# Mutating a minibinder against a DUF3168 domain-containing protein

The binder covers a surface of strands and an adjoining loop on a DUF3168 domain-containing protein from Planctomycetota, where hydrophobic side chains lie among several arginines. All structures and outcomes here are computational predictions, and real binding may differ.

Target sequence: MLRLEHALYTRWSEDATLVGLIPPQNVWTGCQTPPRLPGACLRCLAEERAWLTAKPEWADRIHIQVTLWSESFDHLRKSLDAVRRVYHGASLDLGDGGRVVRVTYRRMTIEDQEHNVWRGTVEFDALALRPVVTT

Starting binder sequence: SEEEVFEEVFNFLLSAGEFLKEESGIEYSEEELKEIARRIMELVKQGKEKEGERELINMGFASLPAEMVVALAEQ

Structure prediction before any mutation:
């Protein structure tokens, strides 16, 4: 089974700088808004599936959105930069025989928010080879 | 190792080539696909990943396969 959001969470927890900025208990998968600040949401928004390889494996492009919320603009900016550094160029083991060959940074945005809360988003694409589920 | 990377790139290109033949009628031999694999790996070593993608697109591959070949070559 594809576990990309779990693999992203695992990679977050392995980076000391990211952990120090936003601890893993404040990082959630599949959420739109984290329940605590500073916090992050890891989301896989869409999949473009191409075809079966000869192995066989599915060749997929998966769109990833990482959204961060913080009460400090400086903390948010540092956290966005750390997210980009950790994931851009990464390869990920999906734990089911599948893998992400490369995660590629696409875009980063920061939105002005009222009441001293800032939101930032980093978007990536993941190129994945995932085995066909047999049976 | 470089041999393992080549095998992955080549095996992916074999599959992408079959898909290309089915979708577009464009056919590459096994030897041509080996040459393509070597060429892309060389471009990647030179830091010319975007040129590698463009060459694959010019050969008829779709963007996802082209990006995947380059990504595999970068391992």
């Amino acid at each position: 089974m594809l576990r990309l959001e779990h693999a992203l969470y695992t990679r977050w927890s392995e980076d000391a700088t990211l952990v120090g900025l936003i601890p893993p208990q404040n990082v959630w998968t599949g959420c739109q808004t984290p329940p605590r600040l500073p916090g992050a949401c890891l989301r896989c928004l869409a999949e473009e599936r191409a075809w079966l390889t000869a192995k066989p494996e599915w060749a997929d492009r998966i769109h990833i959105q990482v959204t961060l919320w913080s009460e400090s603009f400086d903390h948010l900016r540092k956290s966005l930069d750390a997210v980009r550094r950790v994931y851009h160029g990464a390869s990920l083991d999906l734990g089911d025989g599948g893998r992400v060959v490369r995660v590629t940074y696409r875009r980063m945005t920061i939105e002005d928010q009222e009441h001293n809360v800032w939101r930032g988003t980093v978007e990536f694409d993941a190129l994945a080879l995932r085995p066909v589920v047999t049976t | 190792s470089e041999e393992e990377v080549f095998e992955e790139v080549f095996n992916f290109l074999l599959s992408a080539g079959e898909f290309l033949k089915e979708e577009s009628g464009i056919e590459y031999s096994e030897e041509e696909l080996k040459e393509i694999a070597r060429r892309i790996m060389e471009l990647v070593k030179q830091g010319k990943e975007k040129e590698g993608e463009r060459e694959l697109i010019n050969m008829g591959f779709a963007s996802l396969p082209a990006e995947m070949v380059v990504a595999l070559a970068e391992q």

The 75-residue binder meets this surface with helices 1 and 4. Each design mutates the template, meaning the best binder so far, and is compared with it.

## F12M and V70N

Binder F12, in helix 1, rests against target W51, T53 and L129, while V70, in helix 4, has no stable contact. The variant is predicted to bind far less avidly than the template. The model cannot place it reliably, perhaps because flexible methionine replaces a flat ring poorly, though V70N may contribute.

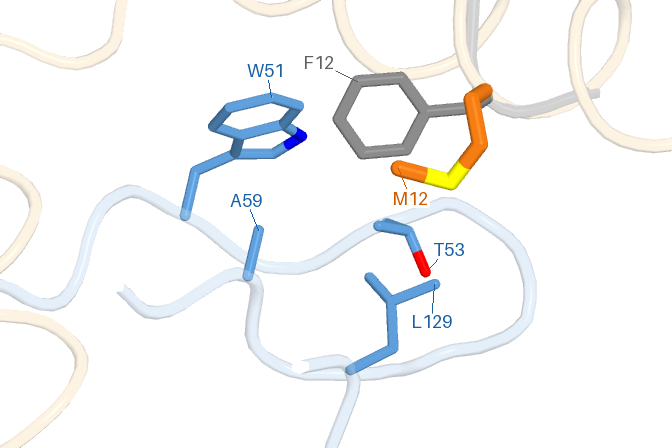
F12M overlaid on the template's pose near target W51, T53 and L129, with the old side chain gray, the new one orange and target residues blue. Throughout, dashed lines are the polar contacts of just the one model drawn; the text follows the consensus of the predictions, so the two can differ.

## E18A and M68I

Binder E18, in helix 1, makes no lasting contact; M68, in helix 4, lies against target V101, L127, A128 and L129. After these mutations, a large loss in affinity is predicted. No dependable binding mode emerges, so contacts cannot tell which mutation is responsible.

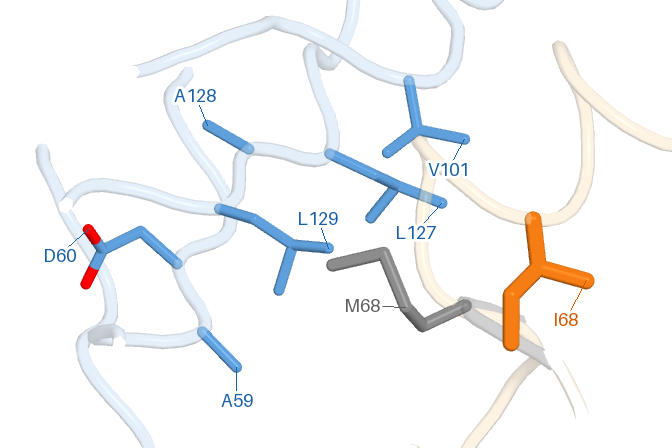
M68I overlaid on the template's pose, near target V101, L127, A128 and L129.

## F12L and S63D

These replace the binder's ring against target W51, T53 and L129, and a helix 4 serine that grazes target R61. The predicted effect is destabilizing for binding. L12 keeps W51 and T53 but misses L129, suggesting insufficient reach, and D63 still only grazes R61. Binder S15 gains target A54, but L64 loses target A50 and E67 its salt bridge to target R106.

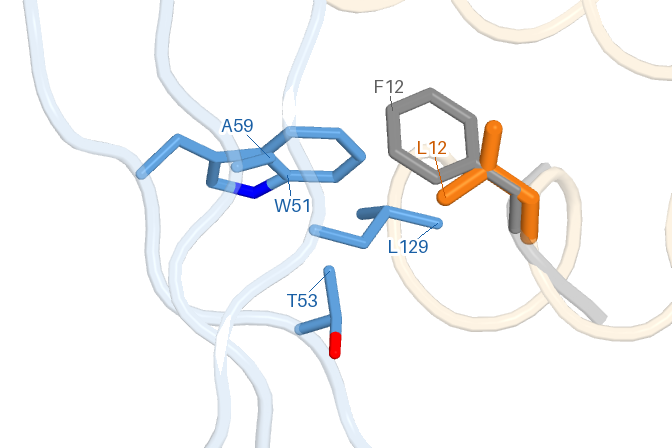
F12L with target W51, T53, A59 and L129.

## F12A and Q75N

Binder F12 gives up its ring against target W51, T53 and L129, and the terminal Q75, which hydrogen-bonds to target R99, is shortened. This variant is expected to bind less avidly than the template. A12 only brushes target W51, while N75 bonds to target R102 instead. Lost hydrophobic burial is a plausible cause.

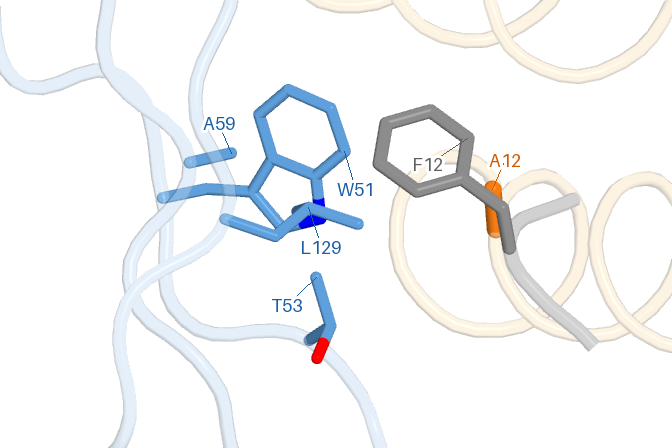
F12A with target W51, T53, A59 and L129.

## S15I and F19Q

In helix 1, binder S15 touches target T53 and hydrogen-bonds to W51 and the A54 backbone; binder F19 leans on W51. A loss in affinity is expected. I15 meets target L52 and K55, and Q19 bonds to the W51 backbone. These gains apparently cannot repay the lost ring and serine bonds, especially as binder F12 and A16 also lose contacts.

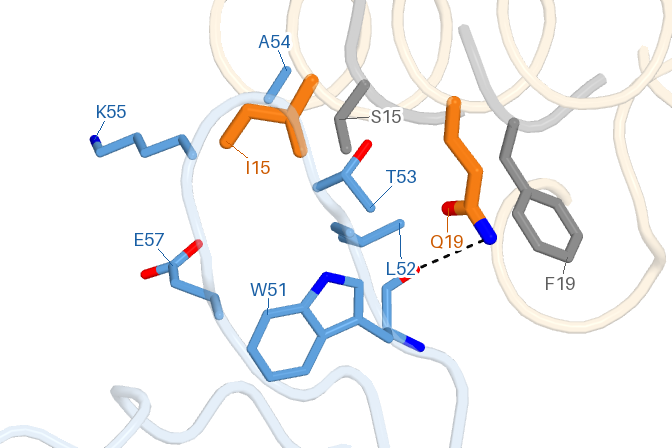
S15I and F19Q with target W51 through K55 and E57.

## E8Q and M68E

Binder E8, in helix 1, forms a salt bridge with target R99, and M68 covers the target patch around L127. The pair is predicted to be strongly destabilizing for binding. Its placement is uncertain, plausibly because it removes a charge pair and puts a carboxylate at a hydrophobic site.

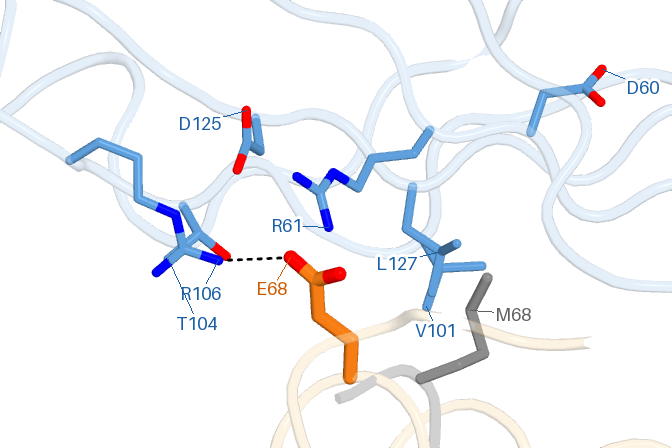
M68E with target residues including R61, V101, R106 and L127.

## P65L and M68I

In helix 4, binder P65 contacts target W51, while M68 spans target V101 and L127 through L129. The variant is predicted to bind far more avidly than the template, and replaces it.

L65 now meets target L52, and I68 sits against target L127 and L129. Helix 1 also changes partners: F12 and S15 gain L52 and F19 gains A50, while F12 leaves W51 and T53 and A16 leaves W51. A hydrophobic cluster around L52 may explain the gain. M68I fared poorly alongside E18A, so its effect may depend on L65, but neither mutation is tested alone.

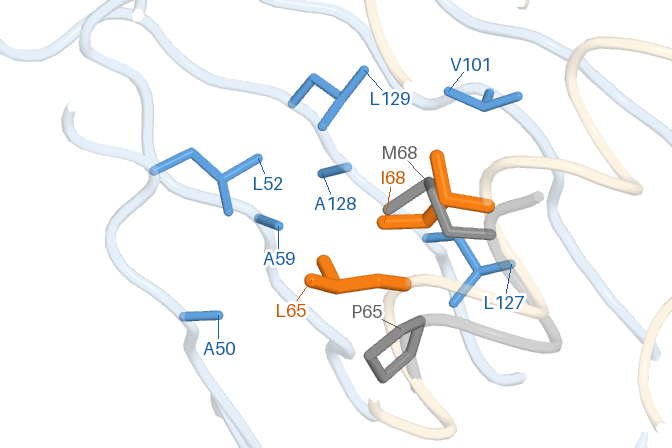
P65L and M68I with target residues including A50, L52, L127 and L129.

## E67M and E74K

These helix 4 glutamates form salt bridges, E67 with target R61 and E74 with target R102; E67 also touches target L127. Relative to the new template, a large loss in affinity is predicted. The model finds no convincing complex, probably because both bridges are removed and a lysine is brought near an arginine.

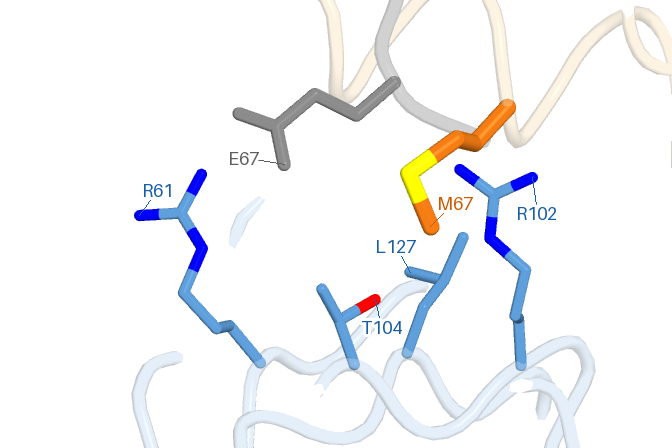
E67M with target R61, R102, T104 and L127.

## S63Y and A71F

Binder S63 skims target R61, and A71, in helix 4, fits against target V101 and R102. The computed effect is strongly destabilizing for binding. No trustworthy arrangement results. A ring may not fit where alanine sits so close, though the tyrosine could also interfere.

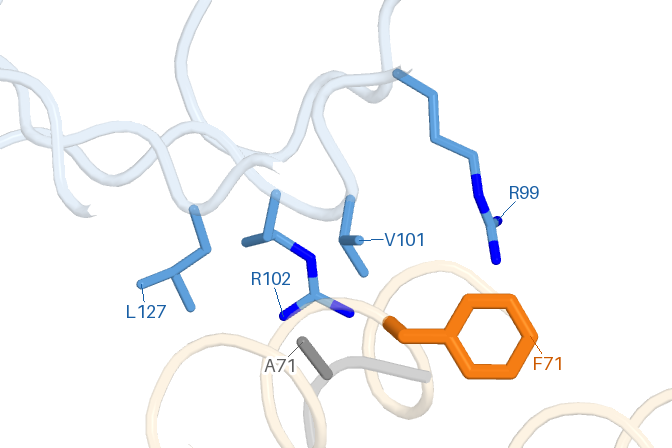
A71F overlaid on the template's pose, near target R99, V101, R102 and L127.

## F19Y and L64F

Binder F19 touches target A50 and L52, and L64, in helix 4, nestles among target E48, R49, A59, D60 and R61. This variant is predicted to bind less avidly than the template. Y19 keeps its partners and F64 adds A50, but binder L65 loses L52 and E67 its bridge to R61. The bulkier residue at 64 may push helix 4 out of place.

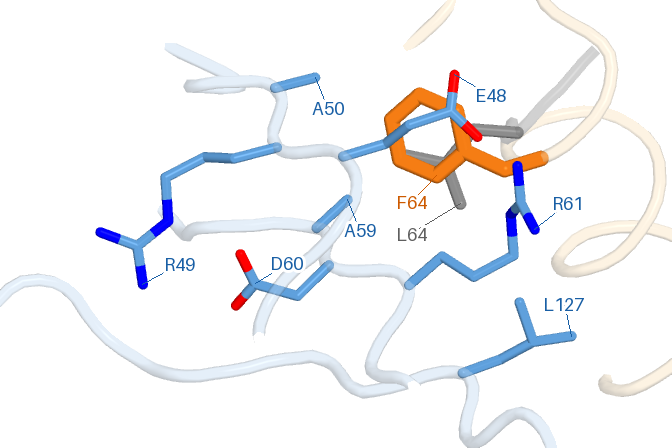
L64F with target E48 through A50, A59 through R61, and L127.

## L64K and L65V

These alter the binder leucines that face target E48, R49 and A59 through R61 (L64) and target L52 (L65). A large loss in affinity is expected. The binder's position becomes unclear; lysine may be repelled by the arginines, and valine is shorter and less suited to a helix.

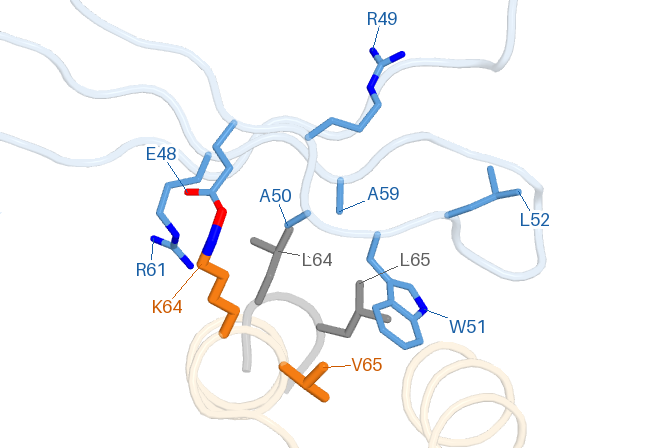
L64K and L65V with target E48 through L52, A59 and R61.

## L65Q and I68V

Binder L65 contacts target L52, and I68 contacts target L127 and L129. The prediction is that the pair strongly destabilizes binding. The complex cannot be modelled with confidence, consistent with a weakened hydrophobic core as one side chain turns polar and the other shrinks.

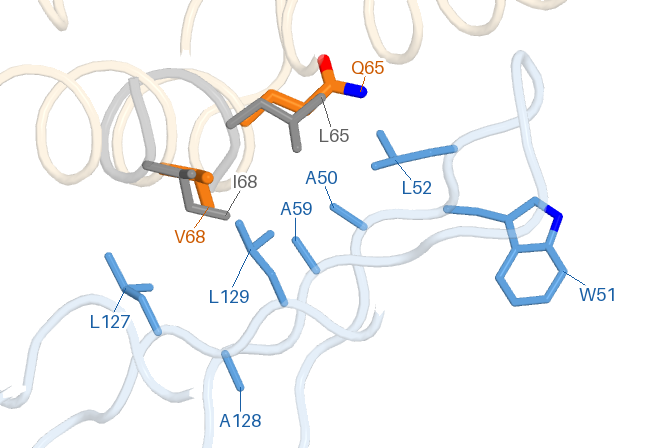
L65Q and I68V with target residues including L52, L127 and L129.

## F19Y and N58D

Binder F19 lies against target A50 and L52, while N58, in helix 3, has no persistent contact. The variant is expected to bind more avidly than the template, and both mutations are carried forward.

Y19 keeps A50 and L52 and adds target W51, which may help. D58 makes no lasting contact, but could act through overall charge or folding, so the credit cannot be divided. The result also points to L64F as the likelier burden in the earlier F19Y design.

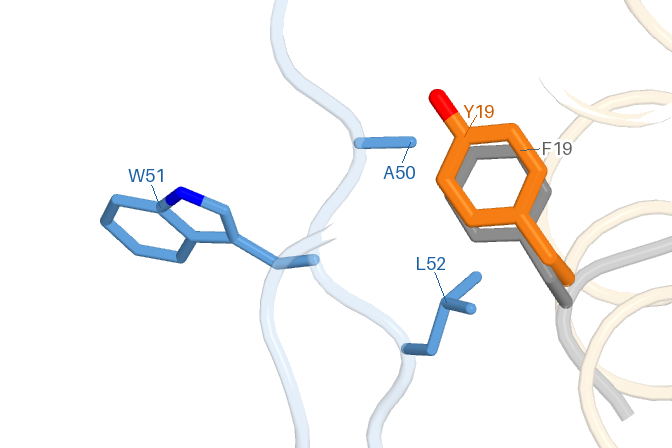
F19Y with target A50, W51 and L52.

## E18A and E30K

Binder E18 now touches target A54; E30, in helix 2, has no regular partner. After these mutations, affinity is predicted to stay about level, and the template is retained. A18 only brushes A54 and K30 stays unengaged, suggesting that both positions are peripheral.

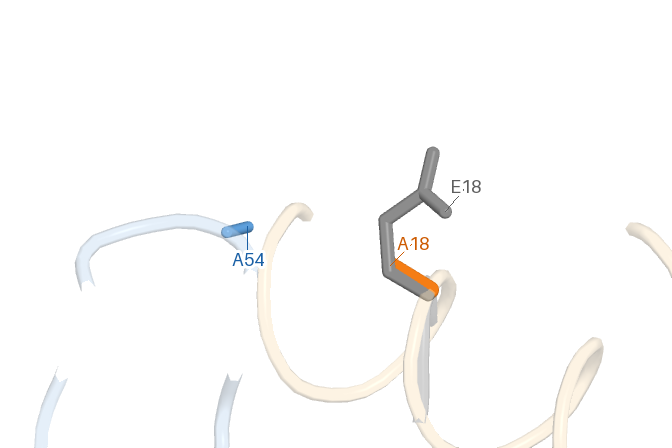
E18A with target A54.

## E8D and E30K

Binder E8 pairs with target R99, and E30 again starts without a partner. The predicted effect is roughly neutral for binding, so neither is kept. D8 preserves the salt bridge, suggesting that a shorter acid suffices, and K30 still makes no stable contact.

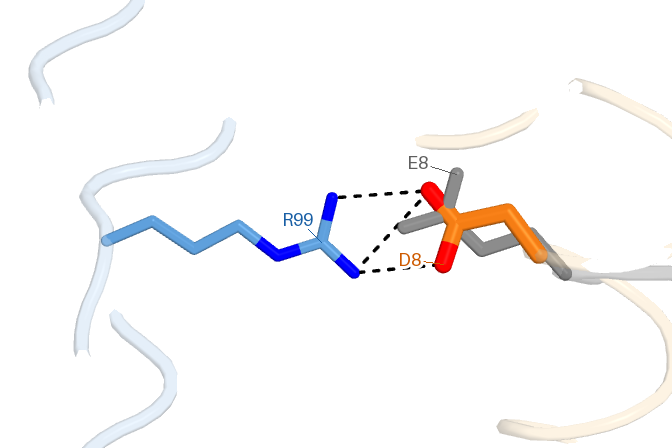
E8D with target R99.

## E4A and E8D

Binder E4, in helix 1, has no consistent contact, whereas E8 bridges to target R99. The variant is predicted to bind about as well as the template, which stays. A4 remains unengaged and D8 holds the bridge. Binder Q75 loses its hydrogen bond to R99, a bond that therefore seems dispensable.

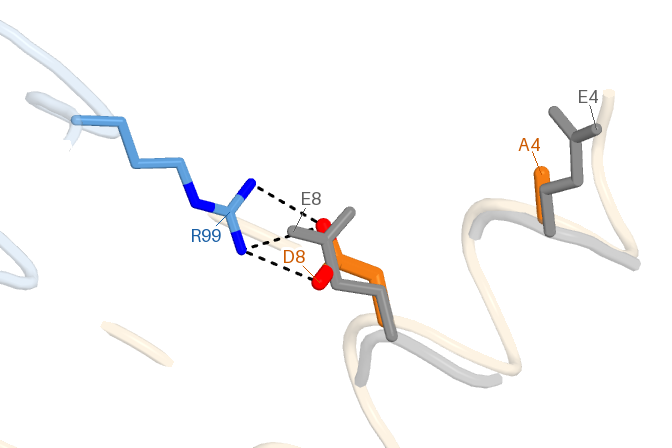
E4A and E8D with target R99.

## Y19D and L64D

Binder Y19 covers target A50, W51 and L52, and L64 sits among target E48, R49, A59, D60 and R61. A large loss in affinity is predicted. No reliable complex forms in the model. Both aspartates remove nonpolar surface, and D64 may also be repelled by E48 and D60.

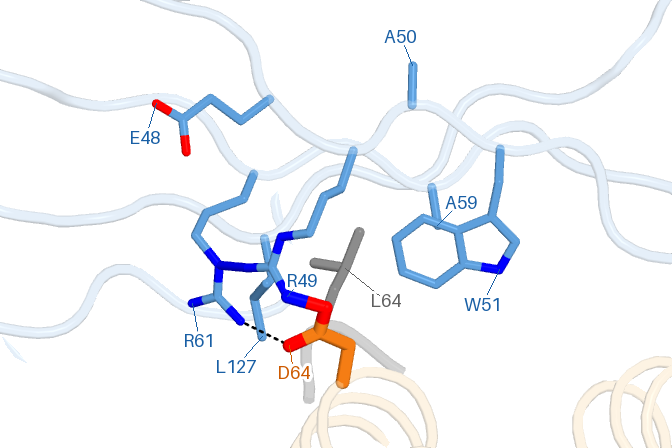
L64D with target residues including E48, R49, A59 and R61.

## F12M and Y19D

Binder F12 now rests against target L52 and L129, and Y19 against target A50 through L52. The pair is computed to be strongly destabilizing for binding. The model cannot settle on a placement, plausibly because helix 1 loses the aromatic rings flanking L52.

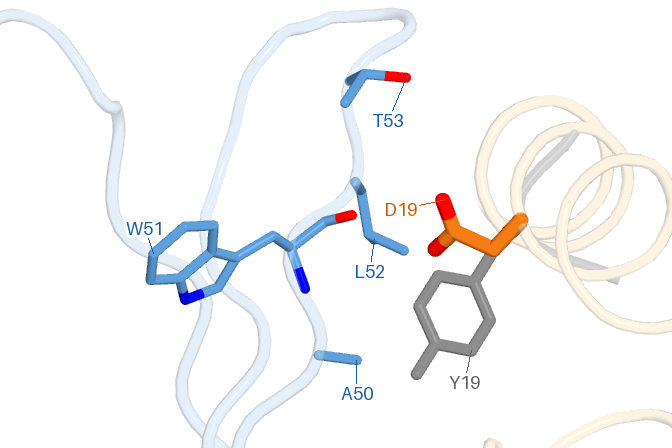
Y19D overlaid on the template's pose, near target A50 through T53.

## The final design and what the target favors

The best design carries F19Y, N58D, P65L and M68I. Its interface is modelled with confidence, and it is predicted to bind far more avidly than the starting binder.

Final binder sequence: SEEEVFEEVFNFLLSAGEYLKEESGIEYSEEELKEIARRIMELVKQGKEKEGERELIDMGFASLLAEIVVALAEQ

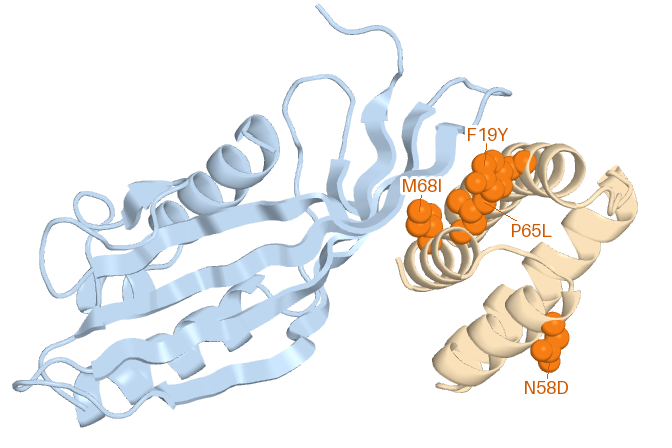
The final complex, with the target pale blue, the binder pale orange and the side chains that differ from the start as orange spheres.

Because mutations come in pairs, preferences at single positions are inferences. The predictions favor a hydrophobic center on target L52, L127 and L129, supplied by binder F12, an aromatic residue at 19 (tyrosine in the best design), and L65 together with I68. Leucine suits position 64, and a small side chain suits 71, beside target R102.

Around this center, the predictions favor acids facing the target's arginines: glutamate or aspartate at binder position 8 for R99, E67 for R61 and E74 for R102. Binder positions 4, 18 and 30 appear tolerant of the substitutions tried.

The predictions argue against replacing F12, putting charged or small polar side chains at 19, 64, 65 or 68, adding rings at 64 or 71, and removing the helix 4 salt bridges.